Client: The target is a HIT domain-containing protein from an unclassified Frankia, possibly just one domain of it: MRRYAGSVAFTPLNPATRGHTLVVPNRHHEGIWDVDRSTWQGLMGVVHLVAGKLRQELRPDGINIIQSTGEAATQTMFHLHVHLVPRYAGDAMGPIWPTREVHRASP

My starting nanobody, numbered sequentially rather than by an antibody scheme, is: QVQLVETGGGSVQAGDSLTLSCAASERIISTYNLGWYRQVPGKEREPVAALRIEIDLTNYADSVEGRFTISRDNAKNTMYLRMSSLKPEDTAVYYCAAWTPTKDVNDPDYWGQGTQVTVSS

The two are predicted to dock like this:
Amino acid sequence: MRRYAGSVAFTPLNPATRGHTLVVPNRHHEGIWDVDRSTWQGLMGVVHLVAGKLRQELRPDGINIIQSTGEAATQTMFHLHVHLVPRYAGDAMGPIWPTREVHRASP
Amino acid sequence: QVQLVETGGGSVQAGDSLTLSCAASERIISTYNLGWYRQVPGKEREPVAALRIEIDLTNYADSVEGRFTISRDNAKNTMYLRMSSLKPEDTAVYYCAAWTPTKDVNDPDYWGQGTQVTVSS
Repeated sequence: MRRYAGSVAFTPLNPATRGHTLVVPNRHHEGIWDVDRSTWQGLMGVVHLVAGKLRQELRPDGINIIQSTGEAATQTMFHLHVHLVPRYAGDAMGPIWPTREVHRASP
Repeated sequence: QVQLVETGGGSVQAGDSLTLSCAASERIISTYNLGWYRQVPGKEREPVAALRIEIDLTNYADSVEGRFTISRDNAKNTMYLRMSSLKPEDTAVYYCAAWTPTKDVNDPDYWGQGTQVTVSS
């Protein structure tokens, strides 16, 4: 686990890809609706820093930055957290958007 | 010199509940990250539950989410794993572990000796 100003970073129990990292603010917030702007800004600064470290250490082909709030967004841990998910061509995670023949949203 | 000792393992039927205990020889339950792991013969030891002490966060492996609960009692210097709705695939040796905040779930500082849990269909 790594400490940052106001946040910690650690490995989830079931990583989606090699290097999957959670960044979590030290103070408890359930999700994005409950966090103040200053805490959110600090959290995003740490996310950006950690993304840079993951790129240097693992050289992934891409990265997804994912925050999910609420059960409908598949939240199962009710402490605000941000996933940094390094991506590799052909990895098991697959697309994050539904497959559509006419249009696909970009992350 | 930290020692962790698991108790509460045994044989049960599918659908039963079982609670494992892990007593620590020093006051670490309130200051260390805590975890439960399991190992099936021929496979690697895997984490099933963790408590991240600095943010008081519990989290679980997908295979046990909703069925297992990690908890602690600071006064007794003991952590627990309550396992409900047990399945035959939960059969394994269960280990408690602890790590300082500078480590991660894959590199605990201290391990217990393990306790067998066997779930019959």

What does the site look like?

Consultant: All structures and binding effects here are computed, not measured. The site spans target strand residues R3, V8, F10, T11, L22 and V24, and loop residues M1, P12 to P15, N26, T76, M77 and H79.

In the binder's CDR2, R52 lies against target F10 and hydrogen-bonds to the T11 backbone, E54 forms a salt bridge with R3, I55 covers V8, V24 and N26, and L57 meets F10, M77 and H79. In CDR3, K103 pairs backbones with target M1, D104 touches F10 and bonds to T11, and V105 rests on L13. Framework P47 and D62 reach target L13 and N14, respectively. This design is our first baseline.

Client: What does L57S+D104T in the binder do to binding?

Consultant: It greatly weakens predicted binding, and no reliable pose emerges. Serine probably cannot replace leucine's hydrophobic contact with target F10, M77 and H79, while threonine may disturb the bonds to T11.

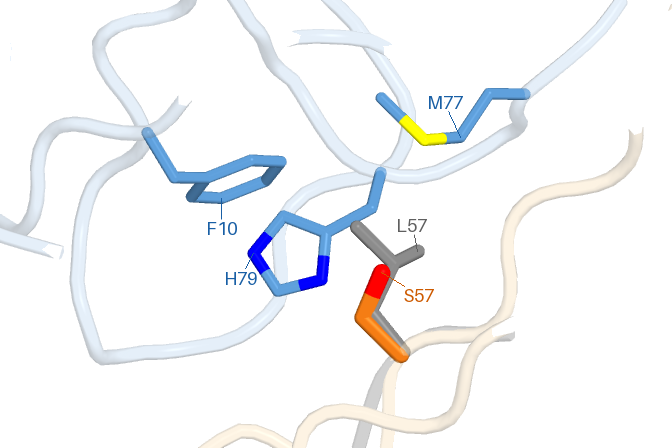
L57S overlaid on the earlier pose near target F10, M77 and H79, with the old side chain gray, the new one orange and target residues blue. Each close-up shows one of several predicted models, with close polar atoms joined by dashes; the text counts only contacts that most of the models share.

Client: Is R52Y+K103R expected to keep, gain or lose binding?

Consultant: It is expected to keep it, so the baseline stays. Y52 still contacts target F10 but gives up the bond to T11. R103 retains the M1 pairing, which needs only backbone atoms.

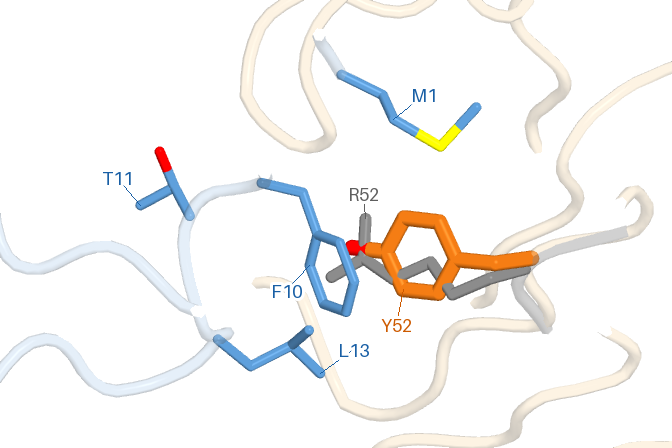
R52Y with target M1, F10, T11 and L13.

Client: Briefly: R52K+L57R+P101D+D104E and binding?

Consultant: Severely impaired in the prediction, with no dependable placement. Putting a charge against target F10 and M77 at binder position 57 is a plausible cause, though the other mutations may contribute.

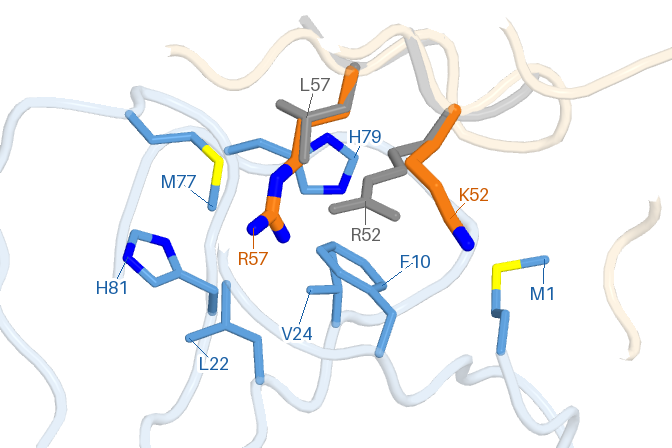
R52K and L57R overlaid on the earlier pose near target F10, M77 and H79.

Client: Does R52P+L57H+T102L+N106G reduce affinity?

Consultant: Yes, predicted affinity falls sharply, and the pose is uncertain. Proline cannot reproduce arginine's bond to target T11, and histidine is more polar than the leucine against F10. Either could matter.

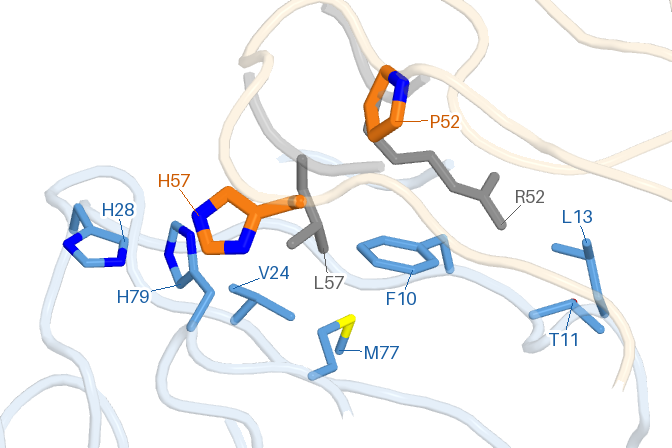
R52P and L57H overlaid on the earlier pose near target F10, T11, M77 and H79.

Client: What does N33L+L57N do?

Consultant: It weakens predicted binding drastically, leaving no trustworthy pose. N33, in CDR1, only grazes target M1, so I suspect L57N: asparagine is close to leucine in size but brings a polar amide to a largely hydrophobic patch.

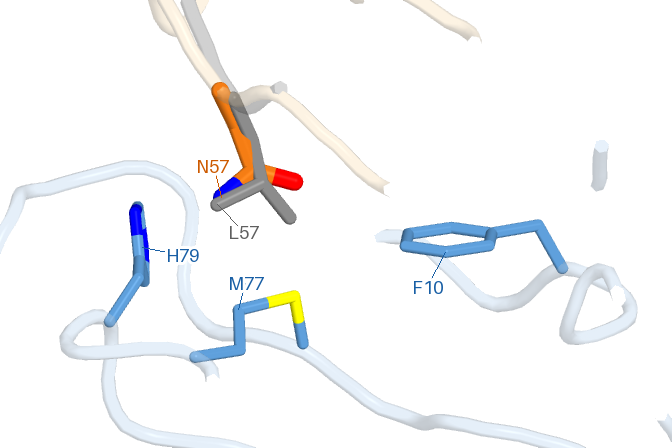
L57N overlaid on the earlier pose near target F10, M77 and H79.

Client: Should N59H+P101L keep, gain or lose binding?

Consultant: It is predicted to gain, and becomes the baseline. N59 only skims target L13 and M77, whereas the broader histidine ring settles against both and F10. L101 makes firmer contact with M1 than proline does, and binder A50 now meets L13. Fuller packing probably helps, but the two mutations cannot be separated.

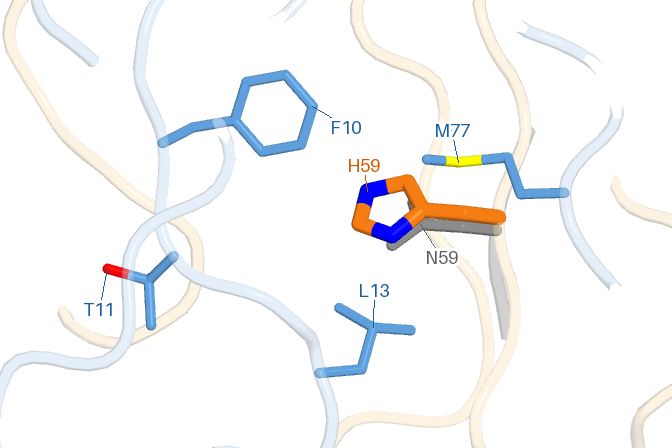
N59H with target F10, T11, L13 and M77.

Client: R52Y+T58R+T102S+N106R and binding?

Consultant: Predicted binding improves, and all four enter the baseline. N106 has no steady contact, but R106 lies along target T11 and P15 and hydrogen-bonds to the P12 and L13 backbone. Binder H59 leaves F10 for P12 and also bonds to the L13 backbone. Y52 keeps F10 without the T11 bond, while positions 58 and 102 remain peripheral. The new bonds to the loop are the likeliest explanation.

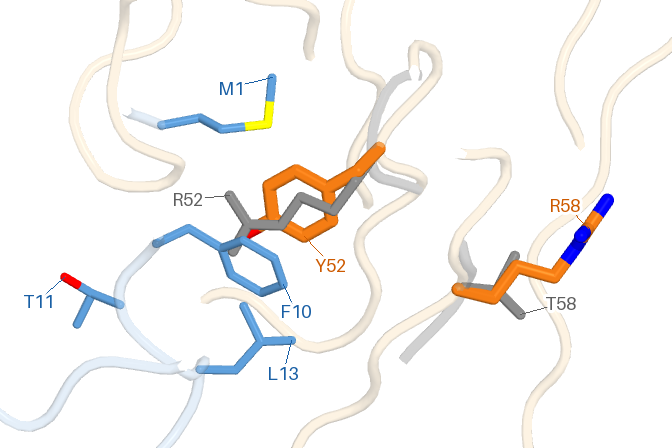
R52Y and T58R with target M1, F10, T11 and L13.

Client: Does N33S+L57P+L101M+K103R reduce affinity?

Consultant: Yes, heavily by prediction, with no convincing pose. Proline at 57 shortens the reach toward target F10, M77 and H79 and may distort the binder's backbone, though it is not tested alone.

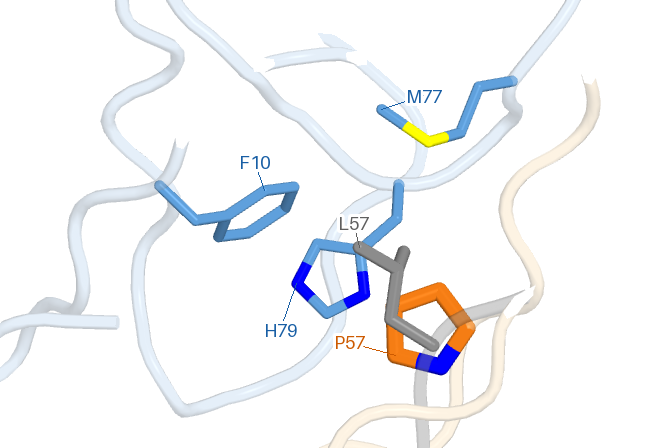
L57P overlaid on the earlier pose near target F10, M77 and H79.

Client: What does L101V+D104Q do to binding?

Consultant: It weakens predicted binding. V101 keeps target R3 and adds M1, but Q104 loses aspartate's already faint touch on T11, and binder R106 drops its bond to P12. A subtle shift in CDR3 may be responsible.

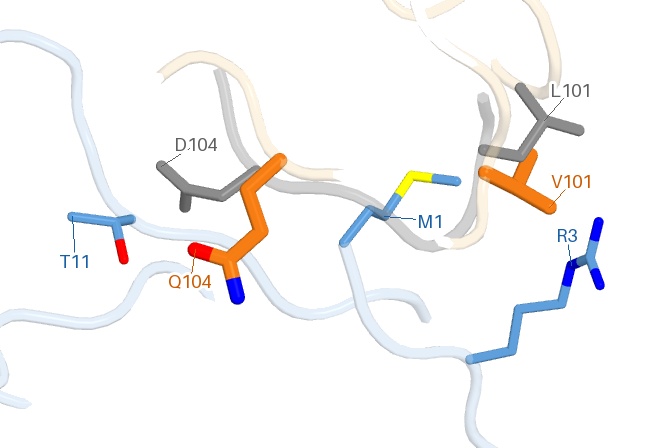
L101V and D104Q with target M1, R3 and T11.

Client: Is H59N+K103R likely to keep, gain or lose binding?

Consultant: A large loss is predicted. N59 holds on to target L13, backbone bond included, but leaves P12 and M77, and R103 loses the M1 pairing. Since K103R appears in an earlier neutral candidate, I lean toward the missing ring as the cause.

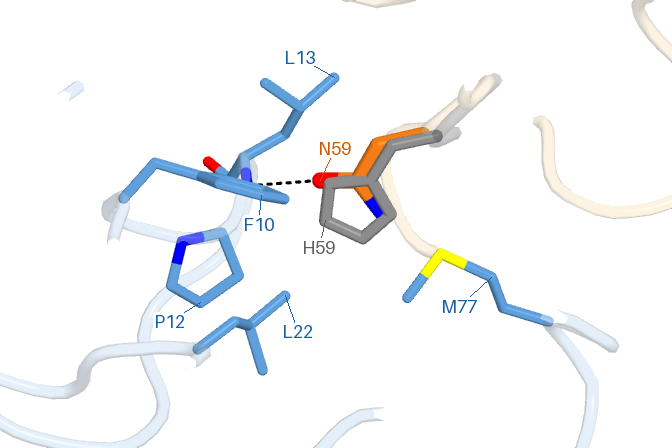
H59N with target F10, P12, L13, L22 and M77.

Client: Briefly: W99F+T100S?

Consultant: It improves predicted binding and becomes the baseline. Neither CDR3 position steadily touches the target, before or after, and packing actually thins between binder E54 and target R3 and between binder I55 and target V8. The contacts do not explain this gain; an effect on loop shape is only a guess.

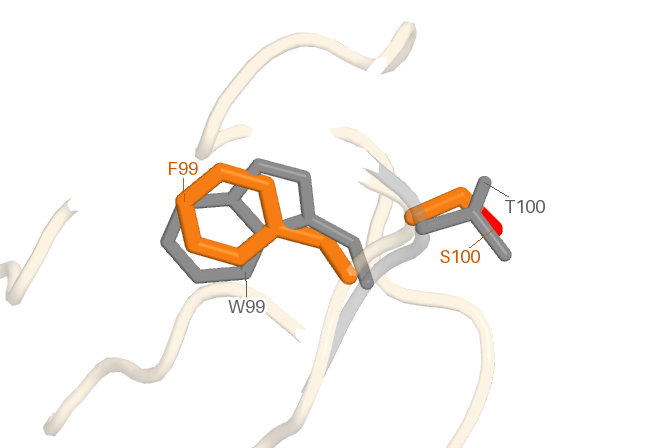
W99F and T100S, with no target residue close enough to draw.

Client: Does Y52W+I55T+L57F+L101F reduce affinity?

Consultant: Yes, predicted affinity drops steeply. W52 adds target M1, F101 presses on M1 and R3, and T55 adds V8. F57 reaches L22 and H81 but leaves M77. Meanwhile binder H59 loses M77 and its L13 bond, and K103 loses its M1 pairing. The larger rings may push the binder out of register.

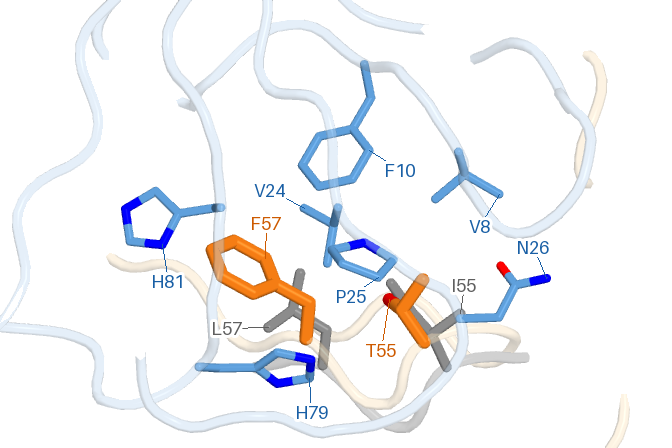
L57F and I55T with target V8, F10, V24, N26, H79 and H81.

Client: What does L57I+S102V+D104W+R106H do?

Consultant: It weakens predicted binding greatly. W104 spreads over target M1, R2, F10 and T11, and V102's backbone bonds to R2. However, I57 loses M77, and the shorter H106 keeps the L13 bond but not the one to P12. The added contact apparently fails to compensate.

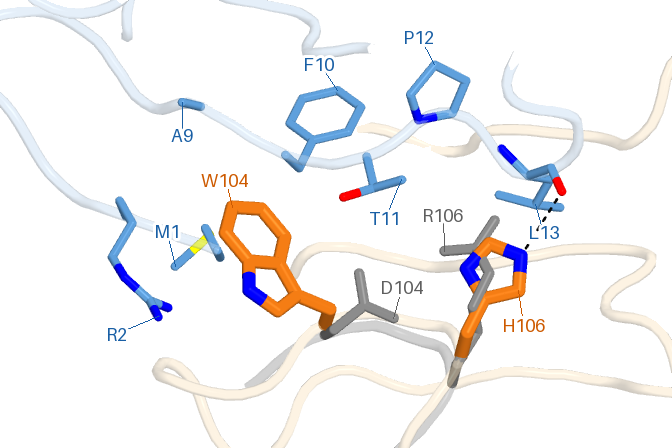
R106H and D104W with target M1, R2, F10, T11, P12 and L13.

Client: Is N33W+E54K+L57Y+H59M expected to keep, gain or lose binding?

Consultant: It is expected to lose heavily, and its placement is unresolved. E54K sets a positive charge where the salt bridge to target R3 forms, and both binder residues contacting M77 change too, so several causes are plausible.

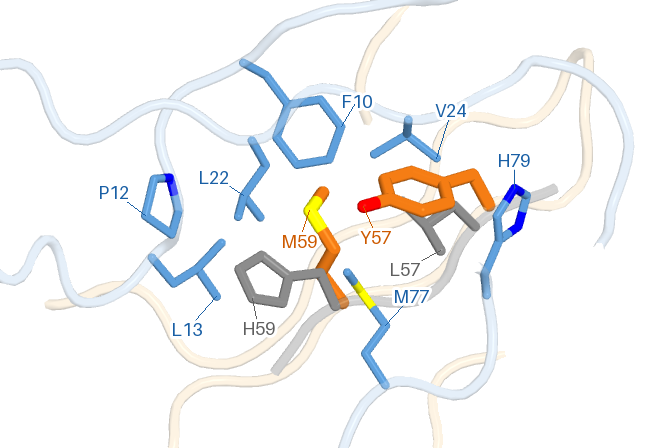
L57Y and H59M overlaid on the earlier pose near target F10, P12, L13, M77 and H79.

Client: R58I+H59Y and binding?

Consultant: Strongly impaired, in the prediction. Position 58 only brushes target M77 either way. Y59 keeps P12, L13 and M77 and adds F10 and L22, but loses the L13 backbone bond. Together with the asparagine result, this suggests position 59 needs both the packing and the bond.

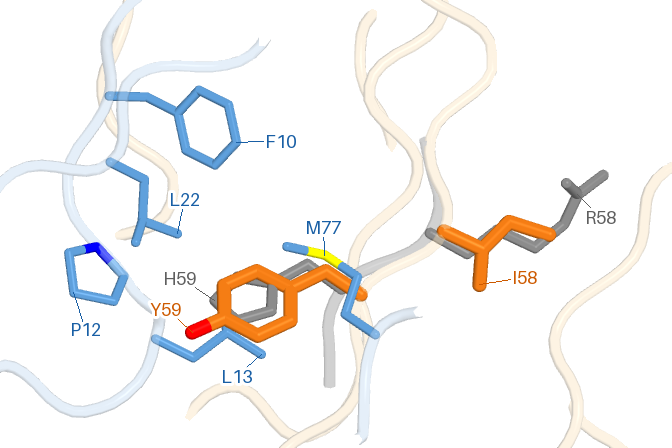
H59Y and R58I with target F10, P12, L13, L22 and M77.

Client: Does I55K+R58N+L101I+R106Q reduce affinity?

Consultant: Yes, a large predicted decrease, without a credible pose. Lysine brings charge to target V24, and glutamine may not match arginine's reach to the P12 and L13 backbone.

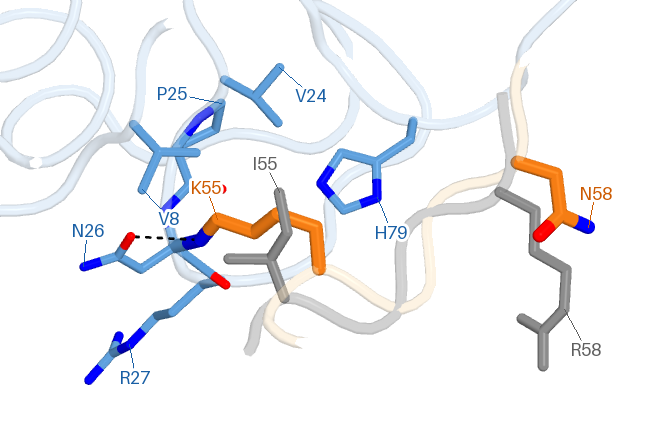
I55K and R58N overlaid on the earlier pose near target V8, V24 and N26.

Client: What does I55F+L57A+H59Q+S102T do to binding?

Consultant: It weakens predicted binding severely, and no pose is well supported. Alanine probably leaves a gap beside target F10, glutamine removes the ring against P12 and M77, and phenylalanine may crowd V24.

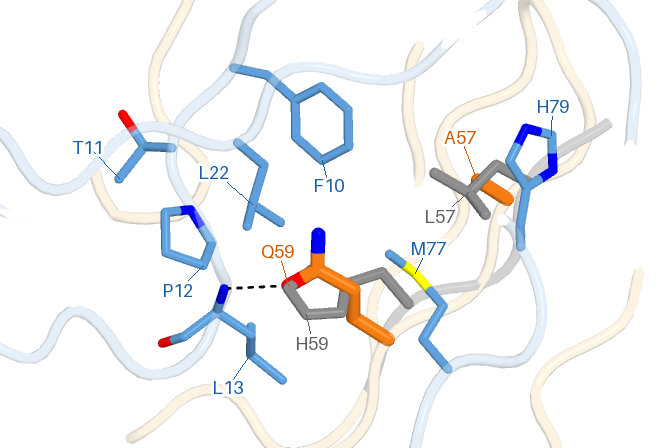
H59Q and L57A overlaid on the earlier pose near target F10, P12, L13, M77 and H79.

Client: Which design comes out best?

Consultant: The one carrying R52Y+T58R+N59H+W99F+T100S+P101L+T102S+N106R. It has a confidently modelled interface and is predicted to bind far better than the start.

Its sequence is: QVQLVETGGGSVQAGDSLTLSCAASERIISTYNLGWYRQVPGKEREPVAALYIEIDLRHYADSVEGRFTISRDNAKNTMYLRMSSLKPEDTAVYYCAAFSLSKDVRDPDYWGQGTQVTVSS

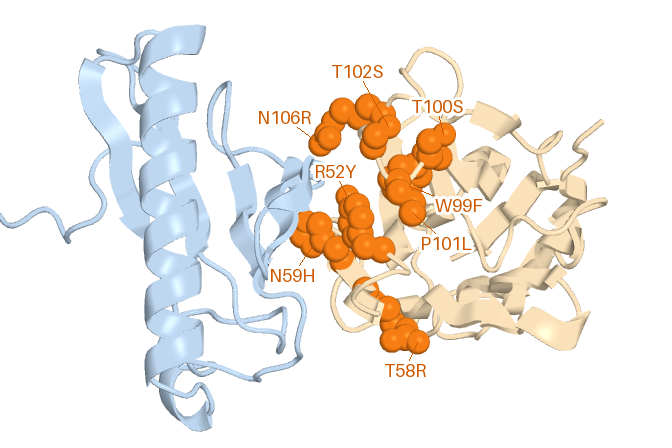
The final complex, with the target pale blue, the binder pale orange and side chains that differ from the start as orange spheres.

Client: So what does this target want from a binder?

Consultant: The predictions favor leucine at binder position 57, against target F10, V24, M77 and H79. Every candidate replacing it fares much worse, even with isoleucine, although each carries other mutations. They also favor holding the target's P12 and L13 from two positions: histidine at 59, combining ring packing with a backbone bond, and a long hydrogen-bond donor, arginine, at 106.

Around these, the best design keeps an acid at 54 for target R3, isoleucine at 55 for V24, tyrosine at 52 for F10, the backbone pairing of 103 with M1, and hydrophobic P47 and V105 on L13. The predictions argue against polar, charged or reshaped side chains in the hydrophobic patch, and against bulk that adds contact at the expense of hydrogen bonds to the target's backbone.